Substitutions in a Minibinder for Beta-Hydroxyacyl-ACP Dehydratase

The target is beta-hydroxyacyl-ACP dehydratase from Hyphomicrobiales, and the sequence shown may be one domain of it.

Target sequence: MRLEYFQMLDRFVEVKADERWIRTESKVPMESPVFEGHFPGYPLMPGVLLIENMAQTCGWLVSAITGFTGLPVLAGVKEAKVRGAVFPGMELSTEGKIIHDGSGFAIADGKIKSGTTAIADARLTYRIIPYPSPEFQNTMVTWARQLDFPLDDFRKVDSKS

Starting minibinder, the first reference: GESAKELLRKLIKALVKFEPTIFPGEEVDIDKEELRSTFDKLVKKDPKQAMQLPNVVIFALNN

Every structure here is a computed model, and every statement about binding is a computed prediction, not a measurement.

Q: Start with helix 1 and helix 4 of the binder. What do T21S and V56I do together?

A: The pair is predicted to bind about as well as the reference, which stays. Binder T21 has no steady contact with the target. V56 packs on the target's V48, I51 and E52, and its backbone hydrogen-bonds to E52. The model gives no reliable placement for the new side chains, so the contacts cannot explain the tie. Isoleucine is only slightly larger than valine, and equally greasy.

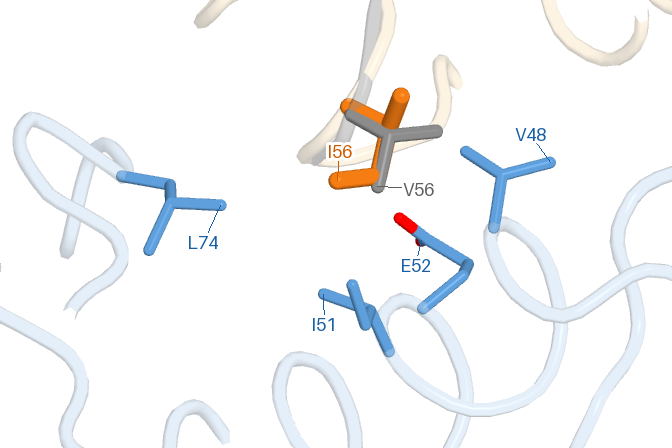
Close-up of V56I near target residues V48, I51, E52 and L74, with the old side chain gray, the new one orange and the target blue. Throughout, dashed lines are the polar contacts of just the one model drawn; some don't hold up in repeat predictions, and the text doesn't count them.

Q: Now two leucine-sized residues on helix 1 are cut back, by I12N and L15A. What is predicted?

A: This variant is predicted to bind more weakly, and the reference is kept. In the reference, I12 packs on the target's F6, V34 and L49, while L15 packs on F6 and V48. The variant's own pose is uncertain, so its contacts cannot be read. A likely reason is lost greasy surface, since asparagine is polar and alanine is small.

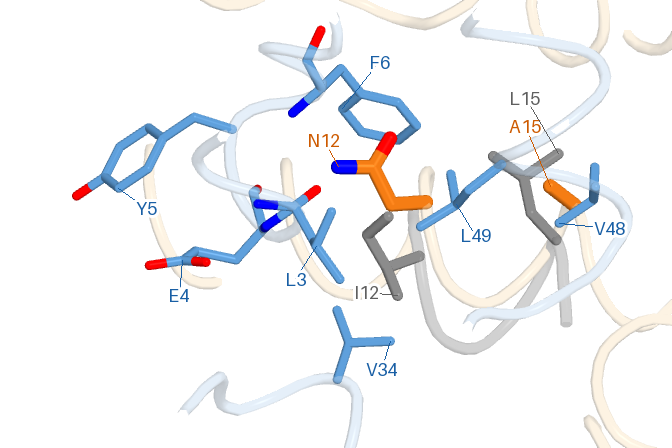
Close-up of I12N and L15A, laid onto the earlier design's pose, near target residues including F6, V34, V48 and L49.

Q: Three substitutions come next: P20A at helix 1, Q52S at helix 3 and N55S at helix 4. Where does this trial land?

A: It is predicted to bind far more tightly, and it becomes the reference. Position 20 touches nothing steadily before or after. Q52 packed on the target's W143, and S52 only grazes Y5 and W143. N55 bonded to E52 through both backbone and side chain; S55 keeps the backbone bond and packs on L74. Elsewhere, binder K5 gains a salt bridge with the target's E36. That attraction of opposite charges may contribute, but the trial cannot divide the credit among the three.

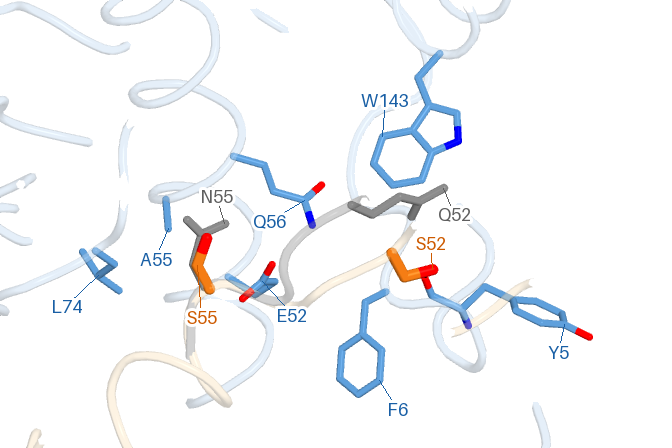
Close-up of N55S and Q52S near target residues E52, L74, Y5 and W143.

Q: A14L lies on helix 1 and M51Q on helix 3. How does this pair compare with the new reference?

A: It is predicted to bind more tightly, and both substitutions are carried forward. The contacts do not say why. L14, like A14, has no steady contact with the target. M51 packed on the target's T139 and W143, whereas Q51 makes only a light touch on W143. The gain arrives with less contact at position 51, not more.

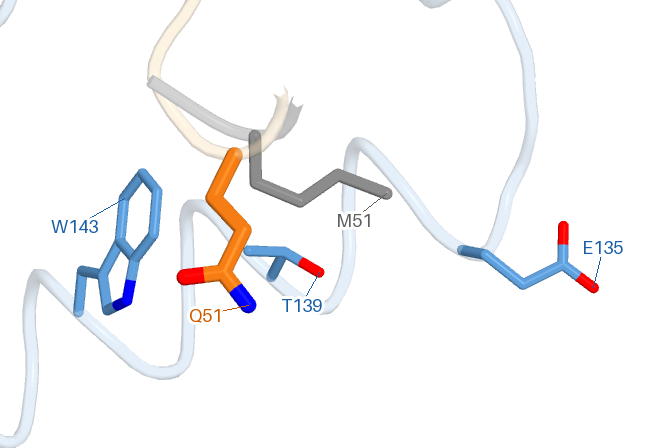
Close-up of M51Q near target residues E135, T139 and W143.

Q: V56I returns, now on the improved reference and beside D40E on helix 2. Does the new company matter?

A: Not noticeably: the variant is predicted to bind about equally well, and the reference stays. Position 40 has no steady target contact with either acid. I56 still packs on the target's V48 and keeps its backbone bond to E52, but no longer packs on I51 or E52. The change in size is small, which may be why little follows from it.

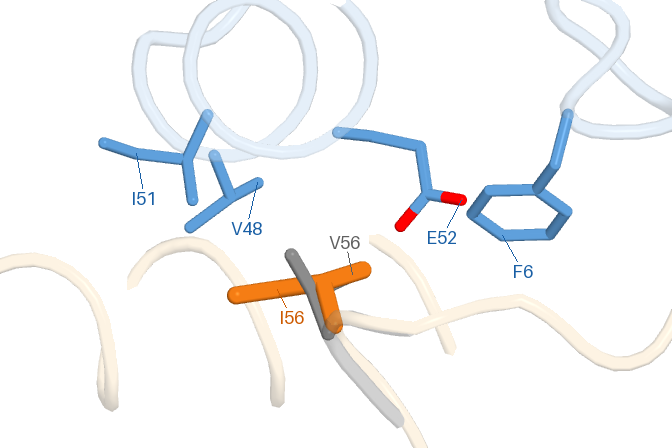
Close-up of V56I near target residues F6, V48, I51 and E52.

Q: P54F sits in the loop before helix 4, and I58D lies within that helix. What should we expect of them?

A: The pair is predicted to bind far more weakly, so it is dropped. P54 packs on the target's F6, and I58 lightly touches V73. No trustworthy pose exists for the variant, so the new contacts are unknown. One plausible cause is the charge that aspartate brings close to greasy V73, though P54F may be equally to blame.

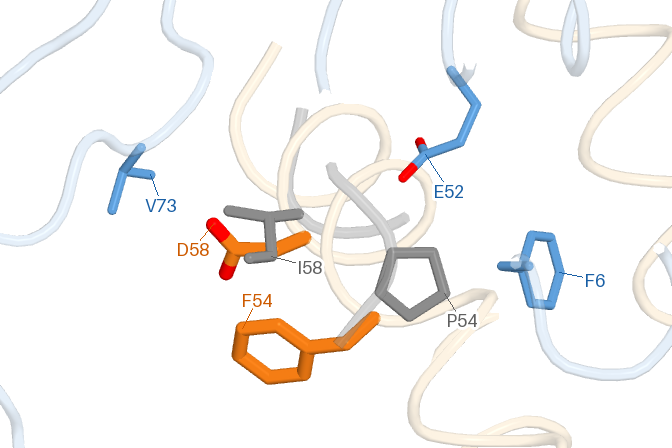
Close-up of P54F and I58D, laid onto the earlier design's pose, near target residues F6, E52 and V73.

Q: What happens when L15F on helix 1 is joined by F59H on helix 4?

A: The variant is predicted to bind far more weakly, and the reference holds. F15 packs on the target's F6 and V48, just as L15 did. F59 packed on L74, A75, G76 and V77; H59 loses V77, though its side chain gains a hydrogen bond to the backbone of A75. Binder I12 also lets go of F6. Histidine is more polar than phenylalanine, which probably suits this greasy strand less well.

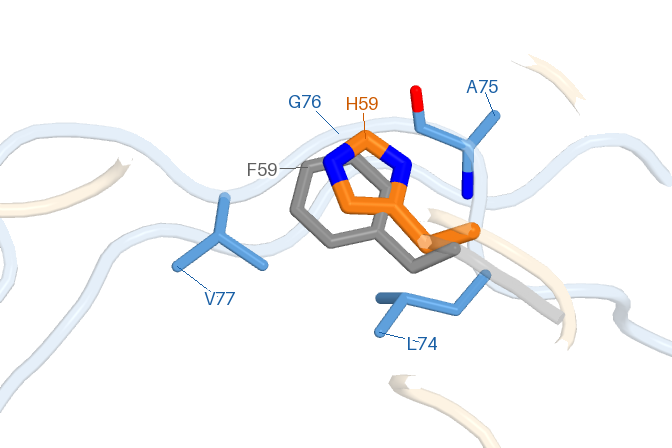
Close-up of F59H near target residues L74, A75, G76 and V77.

Q: Take L11F and I22E on helix 1 with Q51S on helix 3. What does the trio do?

A: It is predicted to bind far more weakly, and it is not kept. F11 still packs on the target's F6, and S51 grazes W143 as Q51 did. The clearest change is at position 22, where I22 packed on I51 but E22 only brushes V77 and K78. Nearby, binder F23 loses G47, A80 and K81. A charged side chain among greasy target residues is a likely cause, though not an isolated one.

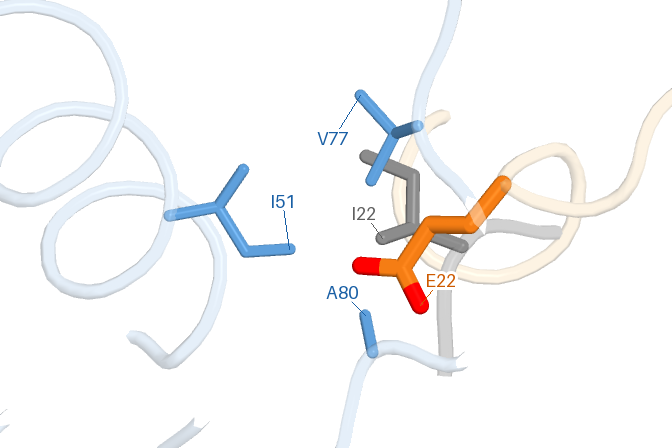
Close-up of I22E near target residues I51, V77 and A80.

Q: The next trial pairs E19H on helix 1 with F59M on helix 4. Which way does it go?

A: It is predicted to bind far more weakly, and the reference remains. M59 packs on the same four target residues as F59: L74, A75, G76 and V77. E19's side chain, however, hydrogen-bonded to the backbone of G47 and V48, and H19 packs there without those bonds. Their loss may matter, as may the loss of an aromatic ring at position 59.

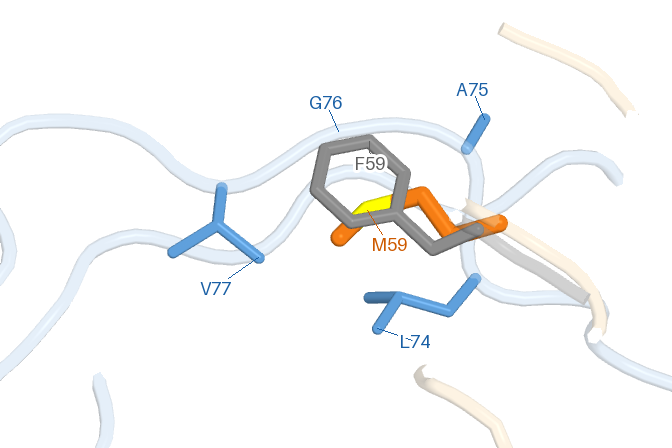
Close-up of F59M near target residues L74, A75, G76 and V77.

Q: Two phenylalanines arrive at once, D46F in a loop and V56F on helix 4. What is the result?

A: The variant is predicted to bind far more weakly and goes no further. D46 hydrogen-bonded to the target's Y5; F46 packs on E4 and Y5 without that bond. F56 keeps V48, I51 and the backbone bond to E52. Elsewhere, E19 loses its bond to G47, I22 loses I51 and F23 loses G47. Phenylalanine is much larger than valine, and its bulk may be disturbing these neighbours.

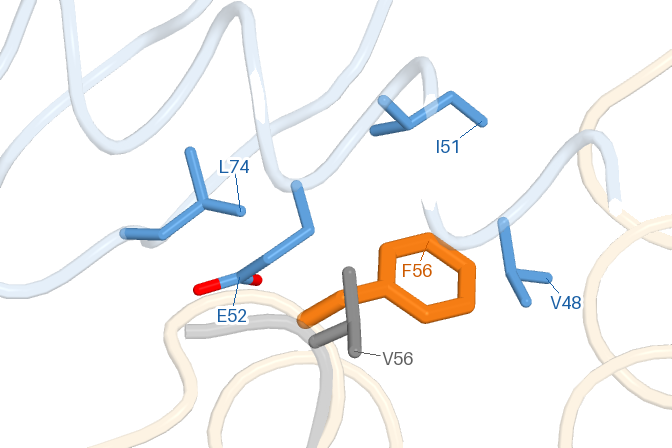
Close-up of V56F near target residues V48, I51, E52 and L74.

Q: Now come E19F on helix 1, F23M in the loop after it, and D46W in another loop. How do the three fare?

A: They are predicted to bind more weakly, and the reference stands. F19 packs on the target's V48 and I51 but has no hydrogen bond to the backbone of G47 or V48. M23 keeps only A80 of the five residues F23 touched, losing G47, I51, K81 and V82. W46 packs on E4, Y5 and F6, without D46's bond to Y5. The added greasy surface perhaps does not repay the lost polar bonds.

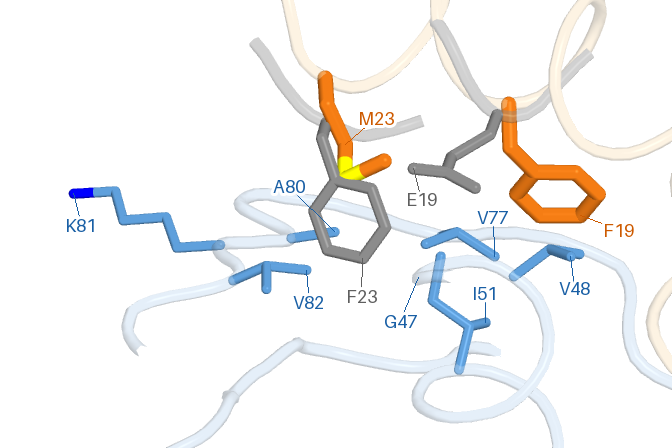
Close-up of F23M and E19F near target residues including G47, V48, I51 and A80.

Q: The same corner is changed again, this time by I22L and F23Y. What is predicted?

A: This pair is predicted to bind more tightly, and it becomes the new reference. L22 packs on the target's V77 instead of I51. Y23 packs on A80 alone, and E19 keeps its bond to the backbone of V48 but not to that of G47. Binder R9 gains G37. On balance the listed contacts shrink, so they do not explain the improvement. Both replacements do stay close to the originals, one greasy and one aromatic.

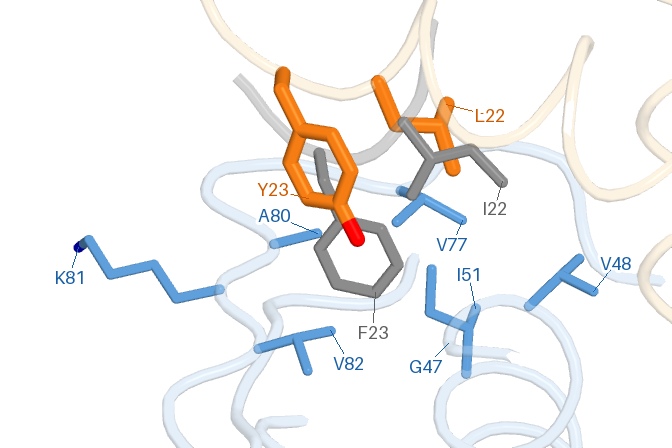
Close-up of F23Y and I22L near target residues including I51, V77 and A80.

Q: I12F enlarges a helix 1 residue while Q49L removes a polar one from helix 3. What is the net effect?

A: There is next to none: the variant is predicted to bind about as well, and the reference is unchanged. F12 packs on the target's F6, V34, P46, V48 and L49, where I12 reached only F6 and V34. Binder L49 packs on Y5 and F6, but gives up Q49's side-chain bond to the backbone of E4. The extra greasy contact may offset the lost hydrogen bond.

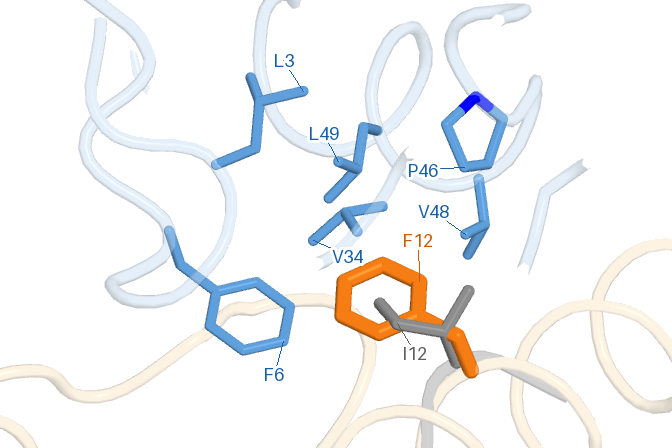
Close-up of I12F near target residues including F6, V34, P46, V48 and L49.

Q: What if K5E reverses a charge on helix 1, with R9K on the same helix and S55F on helix 4?

A: The outcome is again level, with binding predicted to be about the same, and the reference stays. K5 had a salt bridge with the target's E36; E5 instead puts a like charge near it. K9 now forms a salt bridge with E36, which may make up for that. F55 keeps the backbone bond to E52 and spreads over A55, Q56, P72, L74 and Y126, yet this much larger contact brings no net gain.

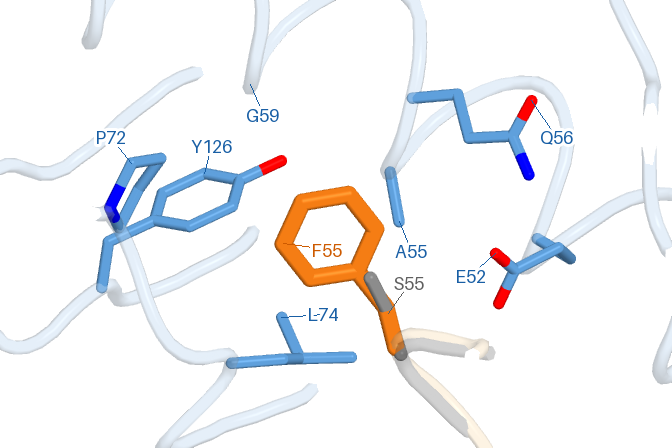
Close-up of S55F near target residues including E52, A55, P72, L74 and Y126.

Q: L8E and L22Y both fall on helix 1. Where do they take the design?

A: They are predicted to make it bind far more weakly, so neither is kept. L8 packed on the target's E4 and P33; E8 touches only E4, and two negative charges repel. Y22 holds V77 and adds I51, so contact at that position does not shrink. The charge at position 8 is the likelier culprit, but the trial does not separate the two.

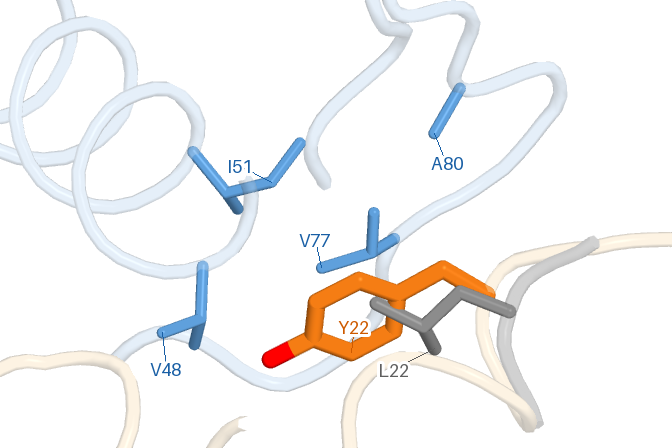
Close-up of L22Y near target residues V48, I51, V77 and A80.

Q: Positions 15 and 59 are revisited with L15R and F59Y. What does the prediction say?

A: The variant is predicted to bind far more weakly, and the reference holds. L15 packs on the target's F6 and V48, and F59 on L74, A75, G76 and V77. The variant's pose is not dependable, so its contacts stay unknown. Arginine brings charge to a greasy site and tyrosine adds a polar hydroxyl; either could be costly.

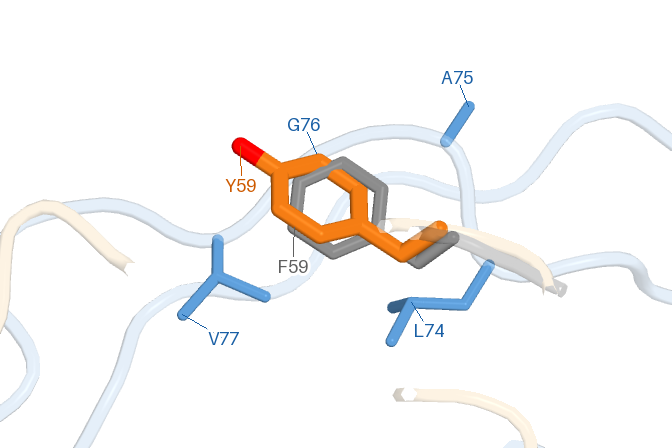
Close-up of F59Y near target residues L74, A75, G76 and V77.

Q: Y23I changes the loop after helix 1, and I58L makes a subtle swap on helix 4. Do they help or hurt?

A: They hurt: the pair is predicted to bind more weakly and is set aside. Y23 packed on the target's A80, while I23 has no steady contact. L58 does pack on V73, which I58 merely brushed. The loss of the aromatic ring at position 23 may outweigh that small gain.

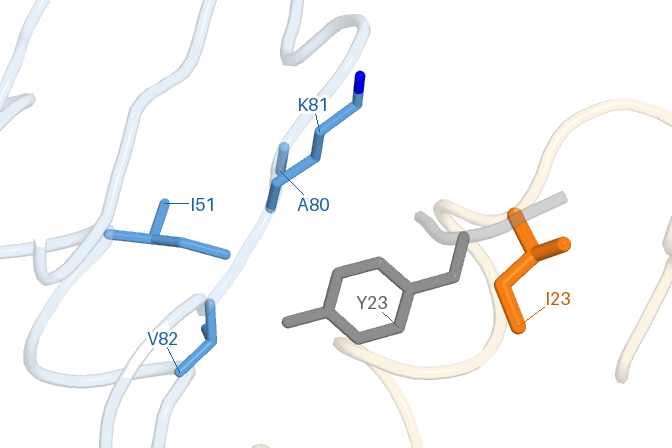
Close-up of Y23I near target residues I51, A80, K81 and V82.

Q: V56I appears once more, with Q49I on helix 3. What now?

A: The variant is predicted to bind about equally well, and the reference is retained. I56 matches V56 contact for contact: V48, E52 and the backbone bond to E52. I49 packs on the target's F6, giving up Y5 and the side-chain bond to the backbone of E4. Greasy contact may again stand in for a polar one.

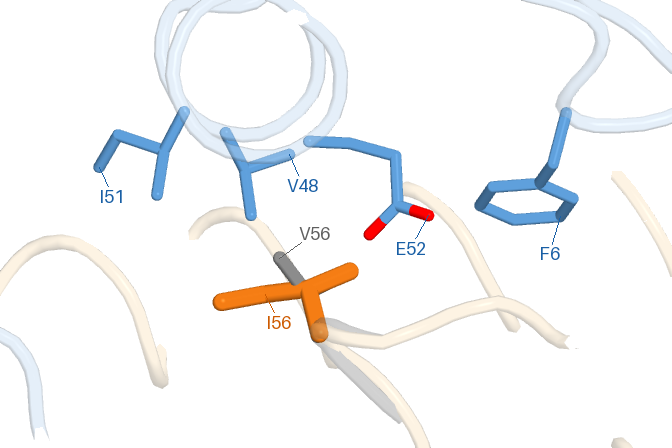
Close-up of V56I near target residues F6, V48, I51 and E52.

The best design overall is therefore the one that took up I22L and F23Y, on top of P20A, Q52S, N55S, A14L and M51Q. It is predicted to bind far more tightly than the starting design.

Final design: GESAKELLRKLIKLLVKFEATLYPGEEVDIDKEELRSTFDKLVKKDPKQAQSLPSVVIFALNN

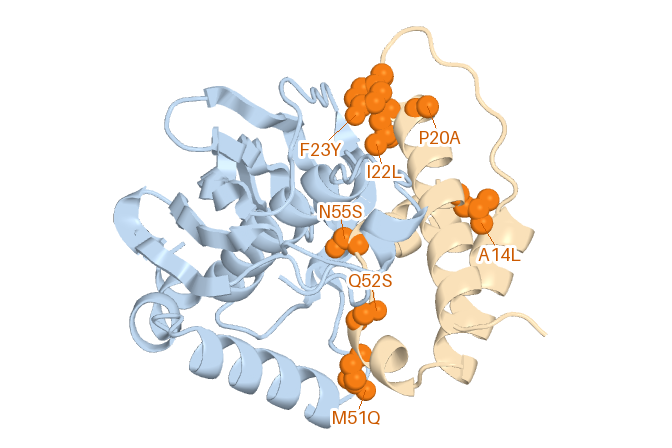
The whole final complex, with the target pale blue, the binder pale orange and the side chains that differ from the start shown as orange spheres.

What, then, does this target want from a binder? The predictions favor a greasy helix 1 face, with L8, L11, I12 and L15 set against the target's E4, F6, P33, V34 and V48. Position 12 seems to tolerate phenylalanine, but charge at 8 or 15 is best avoided. Position 59 appears to want phenylalanine against L74 to V77: histidine, methionine and tyrosine all came with large predicted losses, though never alone. At position 56, valine and isoleucine look interchangeable, while phenylalanine is doubtful. Position 22 favors leucine over glutamate, and position 23 an aromatic ring. Acids at 19 and 46 look worth keeping for their hydrogen bonds to the backbone of V48 and to Y5. Position 49 accepts polar or greasy side chains, and a positive charge at 5 or 9 can pair with E36. Most of these substitutions were tried in company, so each lesson is a lead to test singly, not a settled rule. More contact alone is no guide: some predicted gains came with less of it.